# Fitting an antibody to the charged helices of ribosomal protein uL29

A helical surface crowded with lysines and glutamates is an awkward thing to bind. Its charges are already well served by water, and a side chain that attracts one may repel its neighbour. This site, on large ribosomal subunit protein uL29 from Oenococcus oeni, mixed those charges with a tryptophan and a few aliphatic residues.

Target sequence: MKASEIKGLSRDDLLKREKDAKEELFNLRFQQAAGQLENTARLSTVKKDIARIKTELWAQEIAAEKAKA

Starting antibody Fv: VH: QVQLVESGGGVVRPGRSLRLSCAASGFTFGIFDMNWVRQAPGKGLEWVAYINYEGDEKYYRDSVKGRFTISRDDSKNTLYLQMNSLRTEDTAVYYCARDNHVMIADDEKYGFMAVWGLGTTVTVSS VL: DIVMTQSPLSLSVTPGEPASISCRSSQSLLHINGNNLLDWYLQKPGHSPQLLIYLASNRDSGVPDRFSGSGSGTEYTLKISRVEAEDVGVYYCMQNYQNPSTFGQGTKLEIK

A model of the two together, with the target as the first chain:
Amino acid sequence: MKASEIKGLSRDDLLKREKDAKEELFNLRFQQAAGQLENTARLSTVKKDIARIKTELWAQEIAAEKAKA
Amino acid sequence: QVQLVESGGGVVRPGRSLRLSCAASGFTFGIFDMNWVRQAPGKGLEWVAYINYEGDEKYYRDSVKGRFTISRDDSKNTLYLQMNSLRTEDTAVYYCARDNHVMIADDEKYGFMAVWGLGTTVTVSS
Amino acid sequence: DIVMTQSPLSLSVTPGEPASISCRSSQSLLHINGNNLLDWYLQKPGHSPQLLIYLASNRDSGVPDRFSGSGSGTEYTLKISRVEAEDVGVYYCMQNYQNPSTFGQGTKLEIK
């Protein structure tokens, strides 16, 4: 997931994407612990996606706070 | 305006309970981690408890673990601290504080207390 | 627990002069990513604490640029290049490297 795909998404869309990504991360970690993980690169990609989504969520909120000031 | 307002402080005897509330306004409460920090009279700051914004990760300082419970109700934009079995050493002004966050690894965030409430006073005395 | 030790515990500064506050941790606060997991707070008389610096050296929004943070590992410094009357209060360092998060004892800054 690219940073450009995340910019401009609504708060609700970002929250939904975060939830979905966290669920996938949980499943990938379970598969890895069970020795069943087929795509090891996917684990790293999902972690980076979560970081990008969270960063955008907080950036949007902080920008809204500054605009009110 | 971004604001945090604590309430529920008071004077109680040792062994009693109090519930502190922290009302949040002017921001999206449900995406920020929250903390309780206390300050005994004439003393420094002491971190007490933390809750992540998902509500599924909580940490406490050892001296309050098992007695205090942090919780949040995002539908009411409110943070809580349930304080049971209060002791005289729990006497303090209690602040709620909102973390702002940055990512320091792929799935590791770092929080720092960027917004503080006004404080509510808890006095535990015989 | 990580013990945070501040020095001095009190200082008196002539307006316009620099001030320096040290913070030492009982173990390294250096994260594997190169960040130092230490923040600085100010509590002005009669007020709630306010954030000054996060991750050792980043000023929070609205904090004047006369405030700067530096250090790494176990040694950290907050500097005020030219102290103003509004800077009076108690300064705290805090580690958020591991639970429980811990504050230093505080440094009271006064104007001569």
């Amino acid at each position: 997931m690219k940073a450009s795909e995340i910019k401009g998404l609504s708060r609700d869309d970002l929250l939904k994407r975060e939830k979905d990504a966290k669920e996938e991360l949980f499943n990938l970690r379970f598969q890895q612990a069970a020795g069943q993980l087929e795509n090891t690169a996917r684990l790293s990609t999902v972690k980076k996606d979560i970081a990008r989504i969270k960063t955008e969520l907080w950036a949007q909120e902080i920008a809204a706070e500054k605009a009110k000031a | 305006q971004v604001q945090l307002v604590e309430s529920g402080g008071g004077v109680v005897r040792p062994g009693r309970s109090l519930r502190l509330s922290c009302a949040a306004s002017g921001f999206t409460f449900g995406i920020f981690d929250m903390n309780w920090v206390r300050q005994a009279p004439g003393k420094g700051l002491e971190w007490v408890a933390y809750i992540n914004y998902e509500g599924d990760e909580k940490y406490y300082r050892d001296s309050v673990k098992g007695r205090f419970t942090i919780s949040r109700d995002d539908s009411k934009n409110t943070l809580y601290l349930q304080m049971n079995s209060l002791r005289t050493e729990d006497t303090a002004v209690y602040y709620c504080a909102r973390d702002n966050h940055v990512m320091i690894a792929d799935d590791e965030k770092y929080g720092f207390m960027a917004v503080w409430g006004l404080g509510t006073t808890v006095t535990v005395s015989s | 627990d990580i013990v945070m030790t501040q020095s001095p515990l009190s200082l008196s500064v002539t307006p316009g002069e620099p001030a320096s506050i040290s913070c030492r941790s009982s173990q390294s606060l250096l994260h594997i990513n190169g960040n130092n997991l230490l923040d600085w707070y100010l509590q002005k008389p009669g007020h709630s604490p306010q954030l000054l610096i996060y991750l050792a050296s980043n000023r929070d929004s609205g904090v004047p640029d006369r405030f700067s943070g530096s250090g790494s590992g176990t040694e950290y410094t907050l500097k005020i290049s030219r102290v103003e009357a509004e800077d009076v209060g108690v300064y705290y360092c805090m580690q958020n490297y591991q639970n429980p998060s811990t504050f230093g004892q505080g440094t009271k800054l006064e104007i001569k």

All structures and binding outcomes here were computed by a structure prediction model, and none was measured. A script chose the swaps, applying each trial to the best design so far, called the reference. Antibody residues are marked VH or VL and numbered sequentially along each chain, rather than by an antibody scheme.

## 1. VH Arg98

The first swap put glutamate in place of VH Arg98, which formed a salt bridge from CDR-H3 to target Glu65. The variant's interface was predicted to bind far worse, and the swap was dropped. No reliable pose emerged, plausibly because an attraction had become a repulsion between two acids.

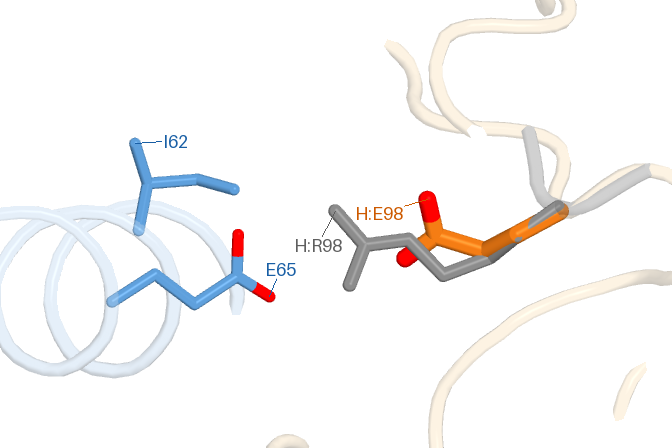
Glutamate (orange) in place of VH Arg98 (gray), laid onto the earlier design's pose, with target Ile62 and Glu65 (blue). Only one of the repeated predictions is pictured each time, with dashes for its possible hydrogen bonds; the text goes by what most predictions agree on, which may be fewer bonds.

## 2. VH His101 and VL Ser61

Valine went in place of VH His101, which hydrogen-bonded to and lay against target Trp58, and aspartate in place of VL Ser61, which grazed target Lys66. Grafting these onto the reference left its predicted grip about unchanged, and neither was kept. Valine still met the tryptophan and aspartate paired with the lysine, while gains and losses elsewhere may have cancelled.

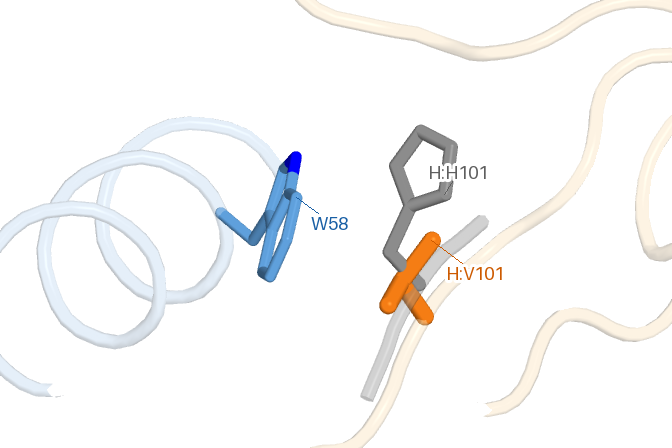
Valine in place of VH His101, with target Trp58.

## 3. VH Phe32 and Asn100

This trial put glycine in place of VH Phe32, which rested on target Glu61, and arginine in place of VH Asn100, which brushed target Ile62. With both introduced, the modelled complex was far weaker, so the reference stood. No dependable pose was found; the lost ring or the bulky new charge could have been responsible.

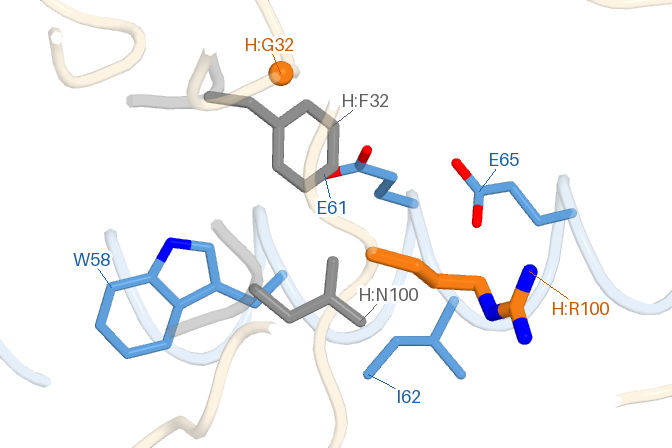
Glycine and arginine in place of VH Phe32 and Asn100, with target Trp58, Glu61, Ile62 and Glu65.

## 4. VH Phe27 and VL Ser61

Tryptophan went in place of VH Phe27, which skimmed target Glu61 and Glu65, and arginine in place of VL Ser61, near target Lys66. The variant was predicted to bind about as strongly and was set aside. Tryptophan leaned on target Glu65 and arginine on Lys66, where like charges may have offset the added packing.

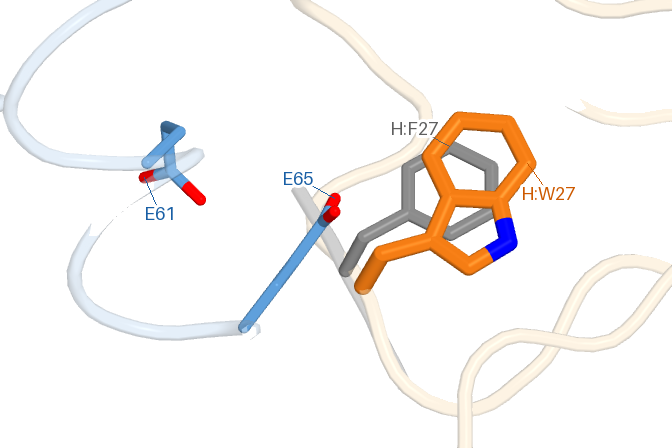
Tryptophan in place of VH Phe27, with target Glu61 and Glu65.

## 5. VH Gly30 and Tyr53

Serine went in place of VH Gly30, which had no lasting target contact, and aspartate in place of VH Tyr53, a CDR-H2 residue touching and hydrogen-bonding to target Glu18. After these swaps, predicted affinity was higher, and the variant became the reference.

Serine found no steady partner, but aspartate formed a salt bridge with target Lys54, which probably outweighed its closeness to Glu18. VH Ile31 and Phe32 also settled against target Trp58, although CDR-H3 gave up some contacts.

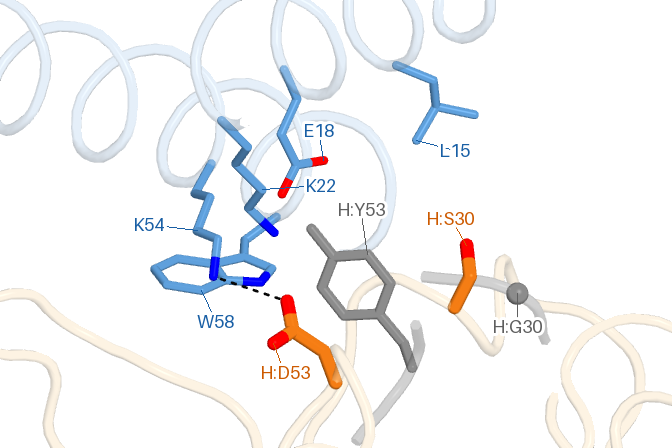
Serine and aspartate in place of VH Gly30 and Tyr53, with target Glu18, Lys22, Lys54 and Trp58.

## 6. VH Asp53 and Asn100

Next came glutamate in place of VH Asp53, the partner of target Lys54, and phenylalanine in place of VH Asn100, at the edge of target Ile62. This interface was predicted to bind worse, and both swaps were discarded. Glutamate bridged to target Lys22 and Lys54, and phenylalanine lay against Ile62, so the contacts did not explain the decline.

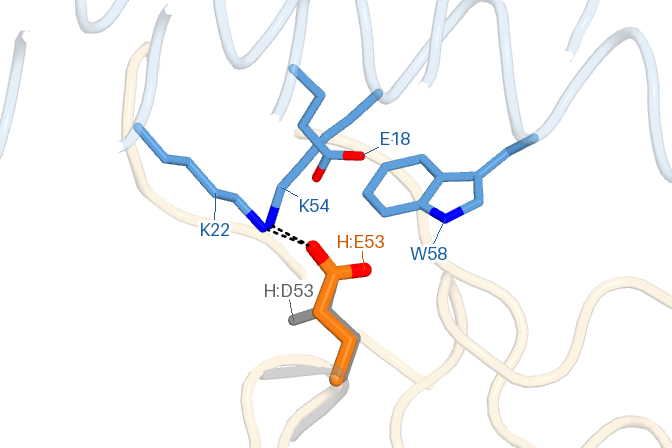
Glutamate in place of VH Asp53, with target Glu18, Lys22 and Lys54.

## 7. VH Asn100

Tryptophan went in place of VH Asn100, which scarcely reached target Ile62. The swap greatly loosened the predicted grip and was not kept. The model could not place the complex with confidence. Arginine, phenylalanine and tryptophan here had all accompanied losses, suggesting limited room, though only tryptophan was tested alone.

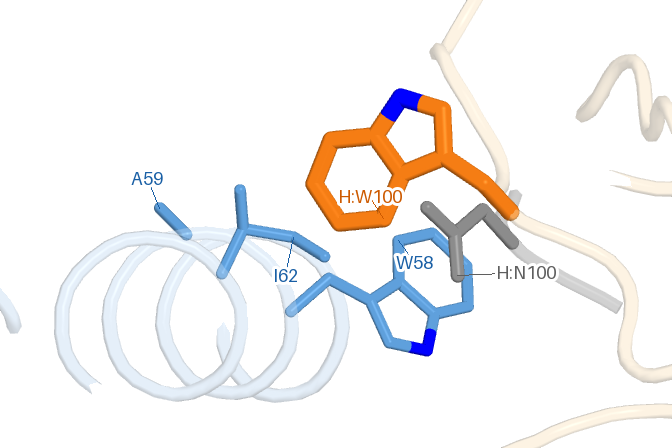
Tryptophan in place of VH Asn100, with target Trp58, Ala59 and Ile62.

## 8. VH Asp53

Tyrosine returned in place of VH Asp53, which paired with target Lys54, while VH Ser30 stayed. The computed complex was weaker, so aspartate remained. Tyrosine regained its hydrogen bond to target Glu18 at the cost of the salt bridge. By isolating this position, the trial supported aspartate as a source of the gain in trial 5.

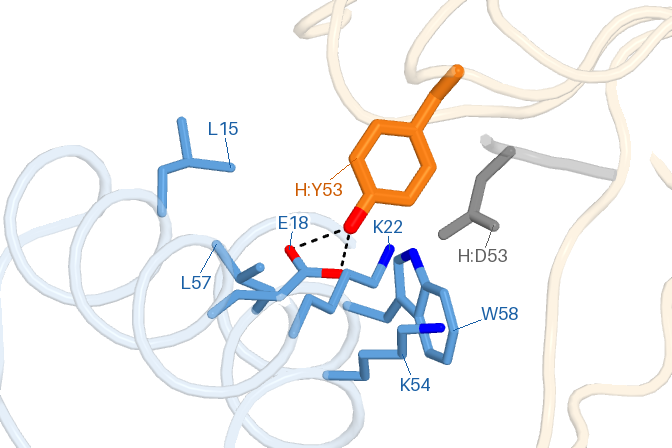
Tyrosine in place of VH Asp53, with target Glu18, Lys22 and Lys54.

## 9. VH Thr28 and His101

Histidine went in place of VH Thr28, which hydrogen-bonded from CDR-H1 to target Arg11 and Glu61, and tryptophan in place of VH His101, which rested on target Trp58. The variant was expected to bind far less strongly and was dropped. Without a trustworthy pose, broken hydrogen bonds and crowding both remained possible causes.

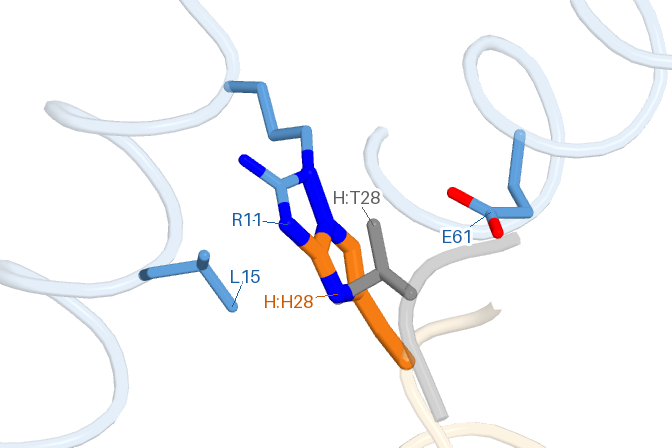
Histidine in place of VH Thr28, with target Arg11, Leu15 and Glu61.

## 10. VH Lys109

This swap put histidine in place of VH Lys109, a CDR-H3 residue lying against target Trp58 and near the like charge of Lys54. Afterwards, predicted affinity was higher, making this the new reference.

Histidine nestled against target Ala51 and Trp58 and hydrogen-bonded to Thr55 and the Ala51 backbone. Its largely neutral ring probably eased the repulsion while combining a flat packing surface with polar edges.

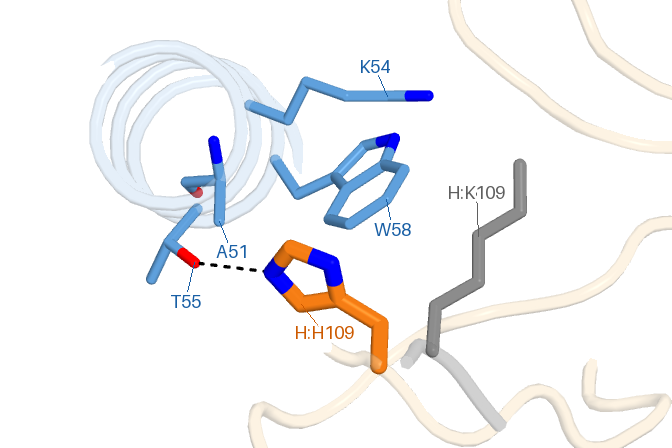
Histidine in place of VH Lys109, with target Ala51, Lys54, Thr55 and Trp58.

## 11. VH Glu54

Aspartate went in place of VH Glu54, which lay along target Lys22 and formed a salt bridge with it. The interface was predicted to bind much as before, and the reference stayed. The shorter acid lost the packing but kept the bridge, suggesting that charge mattered more than length.

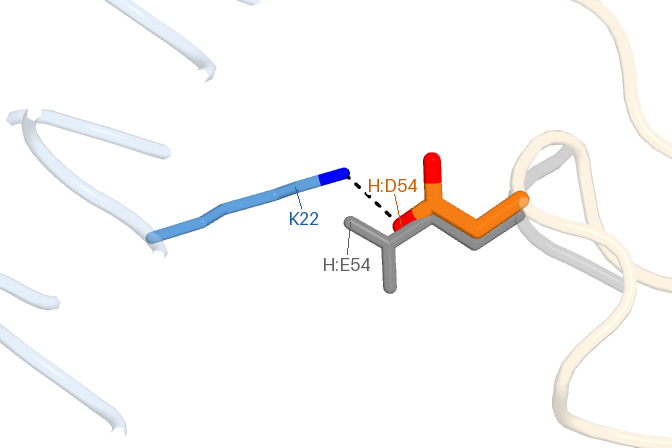
Aspartate in place of VH Glu54, with target Lys22.

## 12. VH Arg98 and Asp107

Lysine went in place of VH Arg98, the partner of target Glu65, and glutamate in place of VH Asp107, which touched target Lys47 and Lys48. Together they sharply loosened the modelled grip and were discarded. Glutamate preserved its contacts, but lysine hardly reached target Glu65. The lost salt bridge was the likelier cause, though neither swap was isolated.

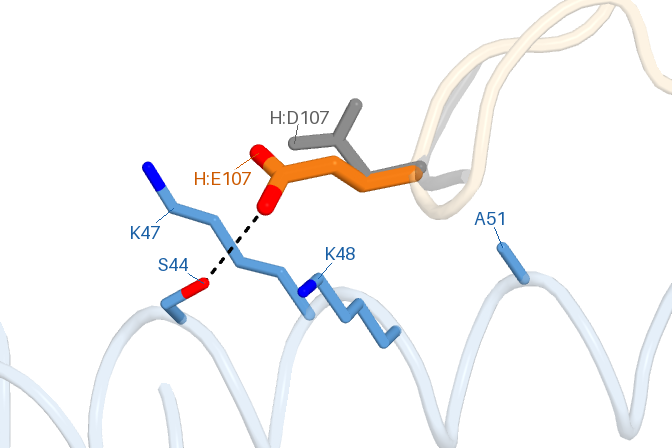
Glutamate in place of VH Asp107, with target Lys47 and Lys48.

## 13. VH Glu54 and Met103

Aspartate again went in place of VH Glu54, paired with target Lys22, now alongside glutamine in place of VH Met103, which rested on target Ala51. With both introduced, the predicted complex was tighter, and it became the reference.

Aspartate held the salt bridge, and glutamine's amide hydrogen-bonded to target Thr55. Since aspartate alone had changed little, glutamine probably supplied the gain, by itself or in combination.

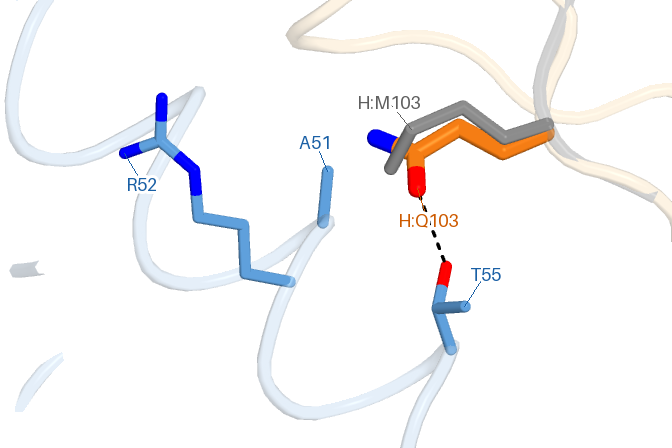
Glutamine in place of VH Met103, with target Ala51, Arg52 and Thr55.

## 14. VH Asp107 and His109

Glycine went in place of VH Asp107, against target Lys47 and Lys48, and asparagine in place of VH His109, which engaged target Ala51, Thr55 and Trp58. The variant was predicted to bind far less strongly and was not kept.

Asparagine retained the hydrogen bonds but not the packing against target Ala51, and glycine made only glancing contact. VH Gln103 lost target Thr55, while VH Asp106 traded target Lys48 for Arg52, suggesting a less snug loop.

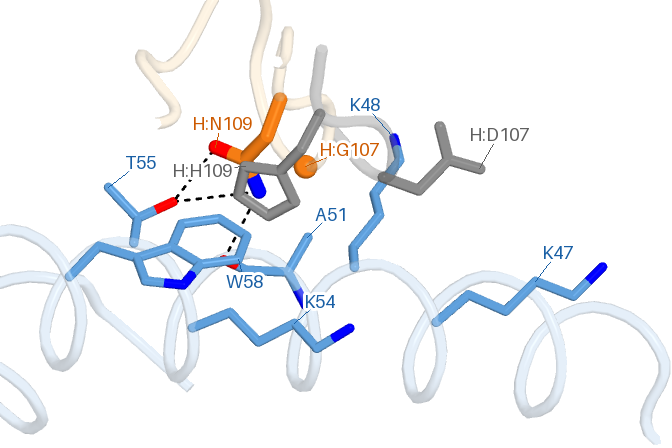
Glycine and asparagine in place of VH Asp107 and His109, with target Lys47, Lys48, Ala51, Thr55 and Trp58.

## 15. VH Asp56

Serine went in place of VH Asp56, a CDR-H2 residue without a steady target partner. After the swap, computed affinity was about the same, and the reference stood. Serine made no lasting contact either, as expected for a position outside the interface.

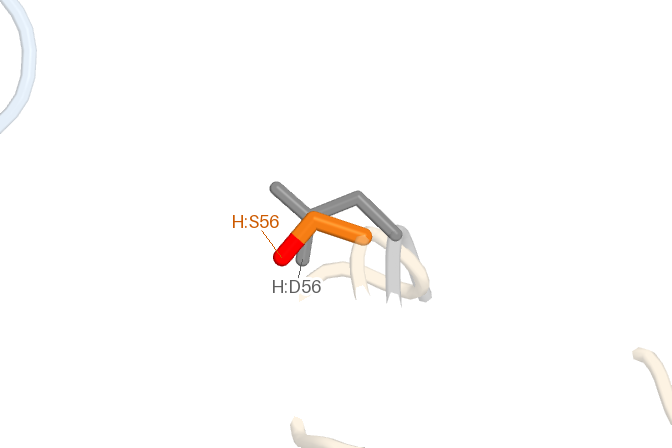
Serine in place of VH Asp56, with no target residue close enough to draw.

## 16. VH Phe32 and His109

Arginine went in place of VH Phe32, which lay against target Trp58 and Glu61, and serine in place of VH His109, which met target Ala51, Thr55 and Trp58. The interface was predicted to bind far worse, so neither was adopted. Arginine gained a salt bridge to target Glu61, but serine kept only the Trp58 contact. The new bridge apparently could not compensate for removing both rings.

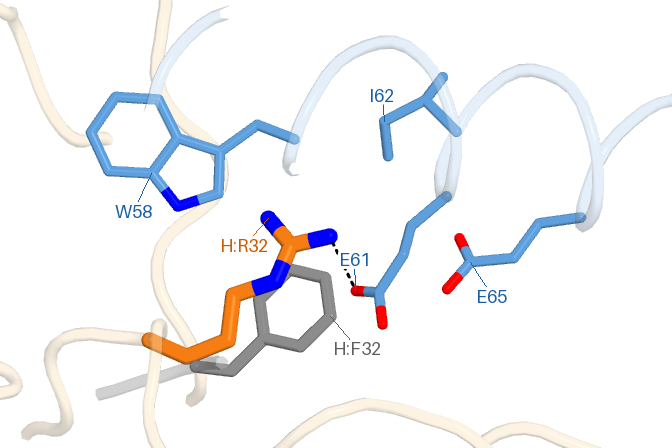
Arginine in place of VH Phe32, with target Trp58 and Glu61.

## 17. VH Phe32 and His109 again

Lysine went in place of VH Phe32 and glutamate in place of VH His109, both of which touched target Trp58. With these introduced, the modelled complex was far weaker, and the reference stayed. No convincing pose emerged; lost ring packing was again a plausible cause.

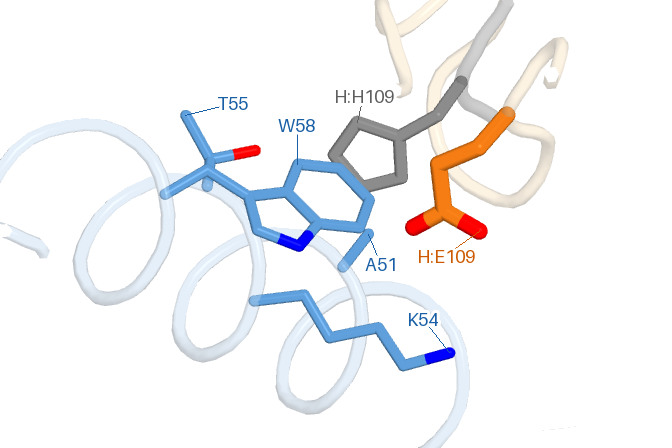
Glutamate in place of VH His109, with target Ala51, Lys54, Thr55 and Trp58.

## 18. VH His101 and His109

Leucine went in place of VH His101 and threonine in place of VH His109, both neighbours of target Trp58. The variant was expected to bind far less strongly and was dropped. Its pose was uncertain. Valine had seemed tolerable at VH 101, so suspicion fell on threonine, although leucine was never tested alone.

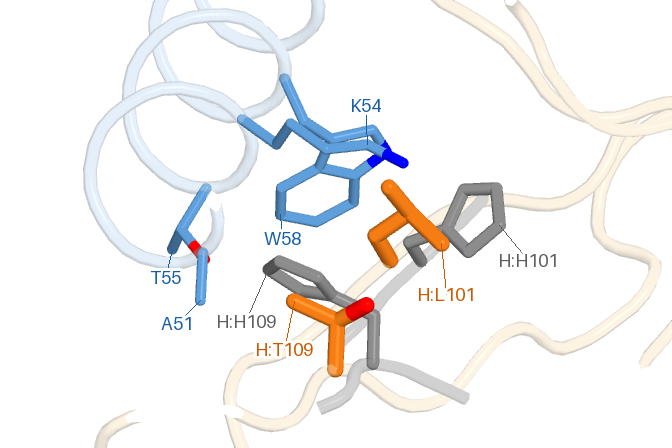
Leucine and threonine in place of VH His101 and His109, with target Ala51, Thr55 and Trp58.

## What this target wants from a binder

The best design came from trial 13. It carried VH Ser30, Asp53, Asp54, Gln103 and His109, with VL unchanged. It was predicted to bind far better than the start, with moderate confidence in the modelled interface.

Final design: VH: QVQLVESGGGVVRPGRSLRLSCAASGFTFSIFDMNWVRQAPGKGLEWVAYINDDGDEKYYRDSVKGRFTISRDDSKNTLYLQMNSLRTEDTAVYYCARDNHVQIADDEHYGFMAVWGLGTTVTVSS VL: DIVMTQSPLSLSVTPGEPASISCRSSQSLLHINGNNLLDWYLQKPGHSPQLLIYLASNRDSGVPDRFSGSGSGTEYTLKISRVEAEDVGVYYCMQNYQNPSTFGQGTKLEIK

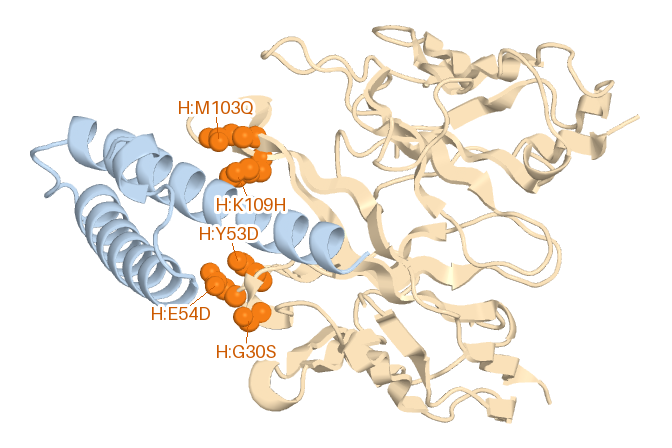
The final complex, with the target pale blue, the binder pale orange and the side chains that differ from the start as orange spheres.

The predictions favored surrounding target Trp58 with hydrophobic or ring side chains: VH Ile31, Phe32, His101 and His109. Beside that patch, they favored largely neutral hydrogen-bonding partners for target Thr55, namely VH His109 and probably Gln103. Every variant that replaced VH His109 fared far worse, though each carried a second swap.

Around this core, they favored matched charges: aspartate at VH 53 and either acid at VH 54 for target Lys22 and Lys54, and arginine at VH 98 for target Glu65. The best model also retained VH Thr28 hydrogen-bonded to target Arg11 and Glu61, and VH Asp106 and Asp107 by target Lys47 and Lys48.

The predictions argued against an acid at VH 98, bulk at VH 100 and lysine at VH 109. They also cautioned against giving up fitted rings for an extra salt bridge.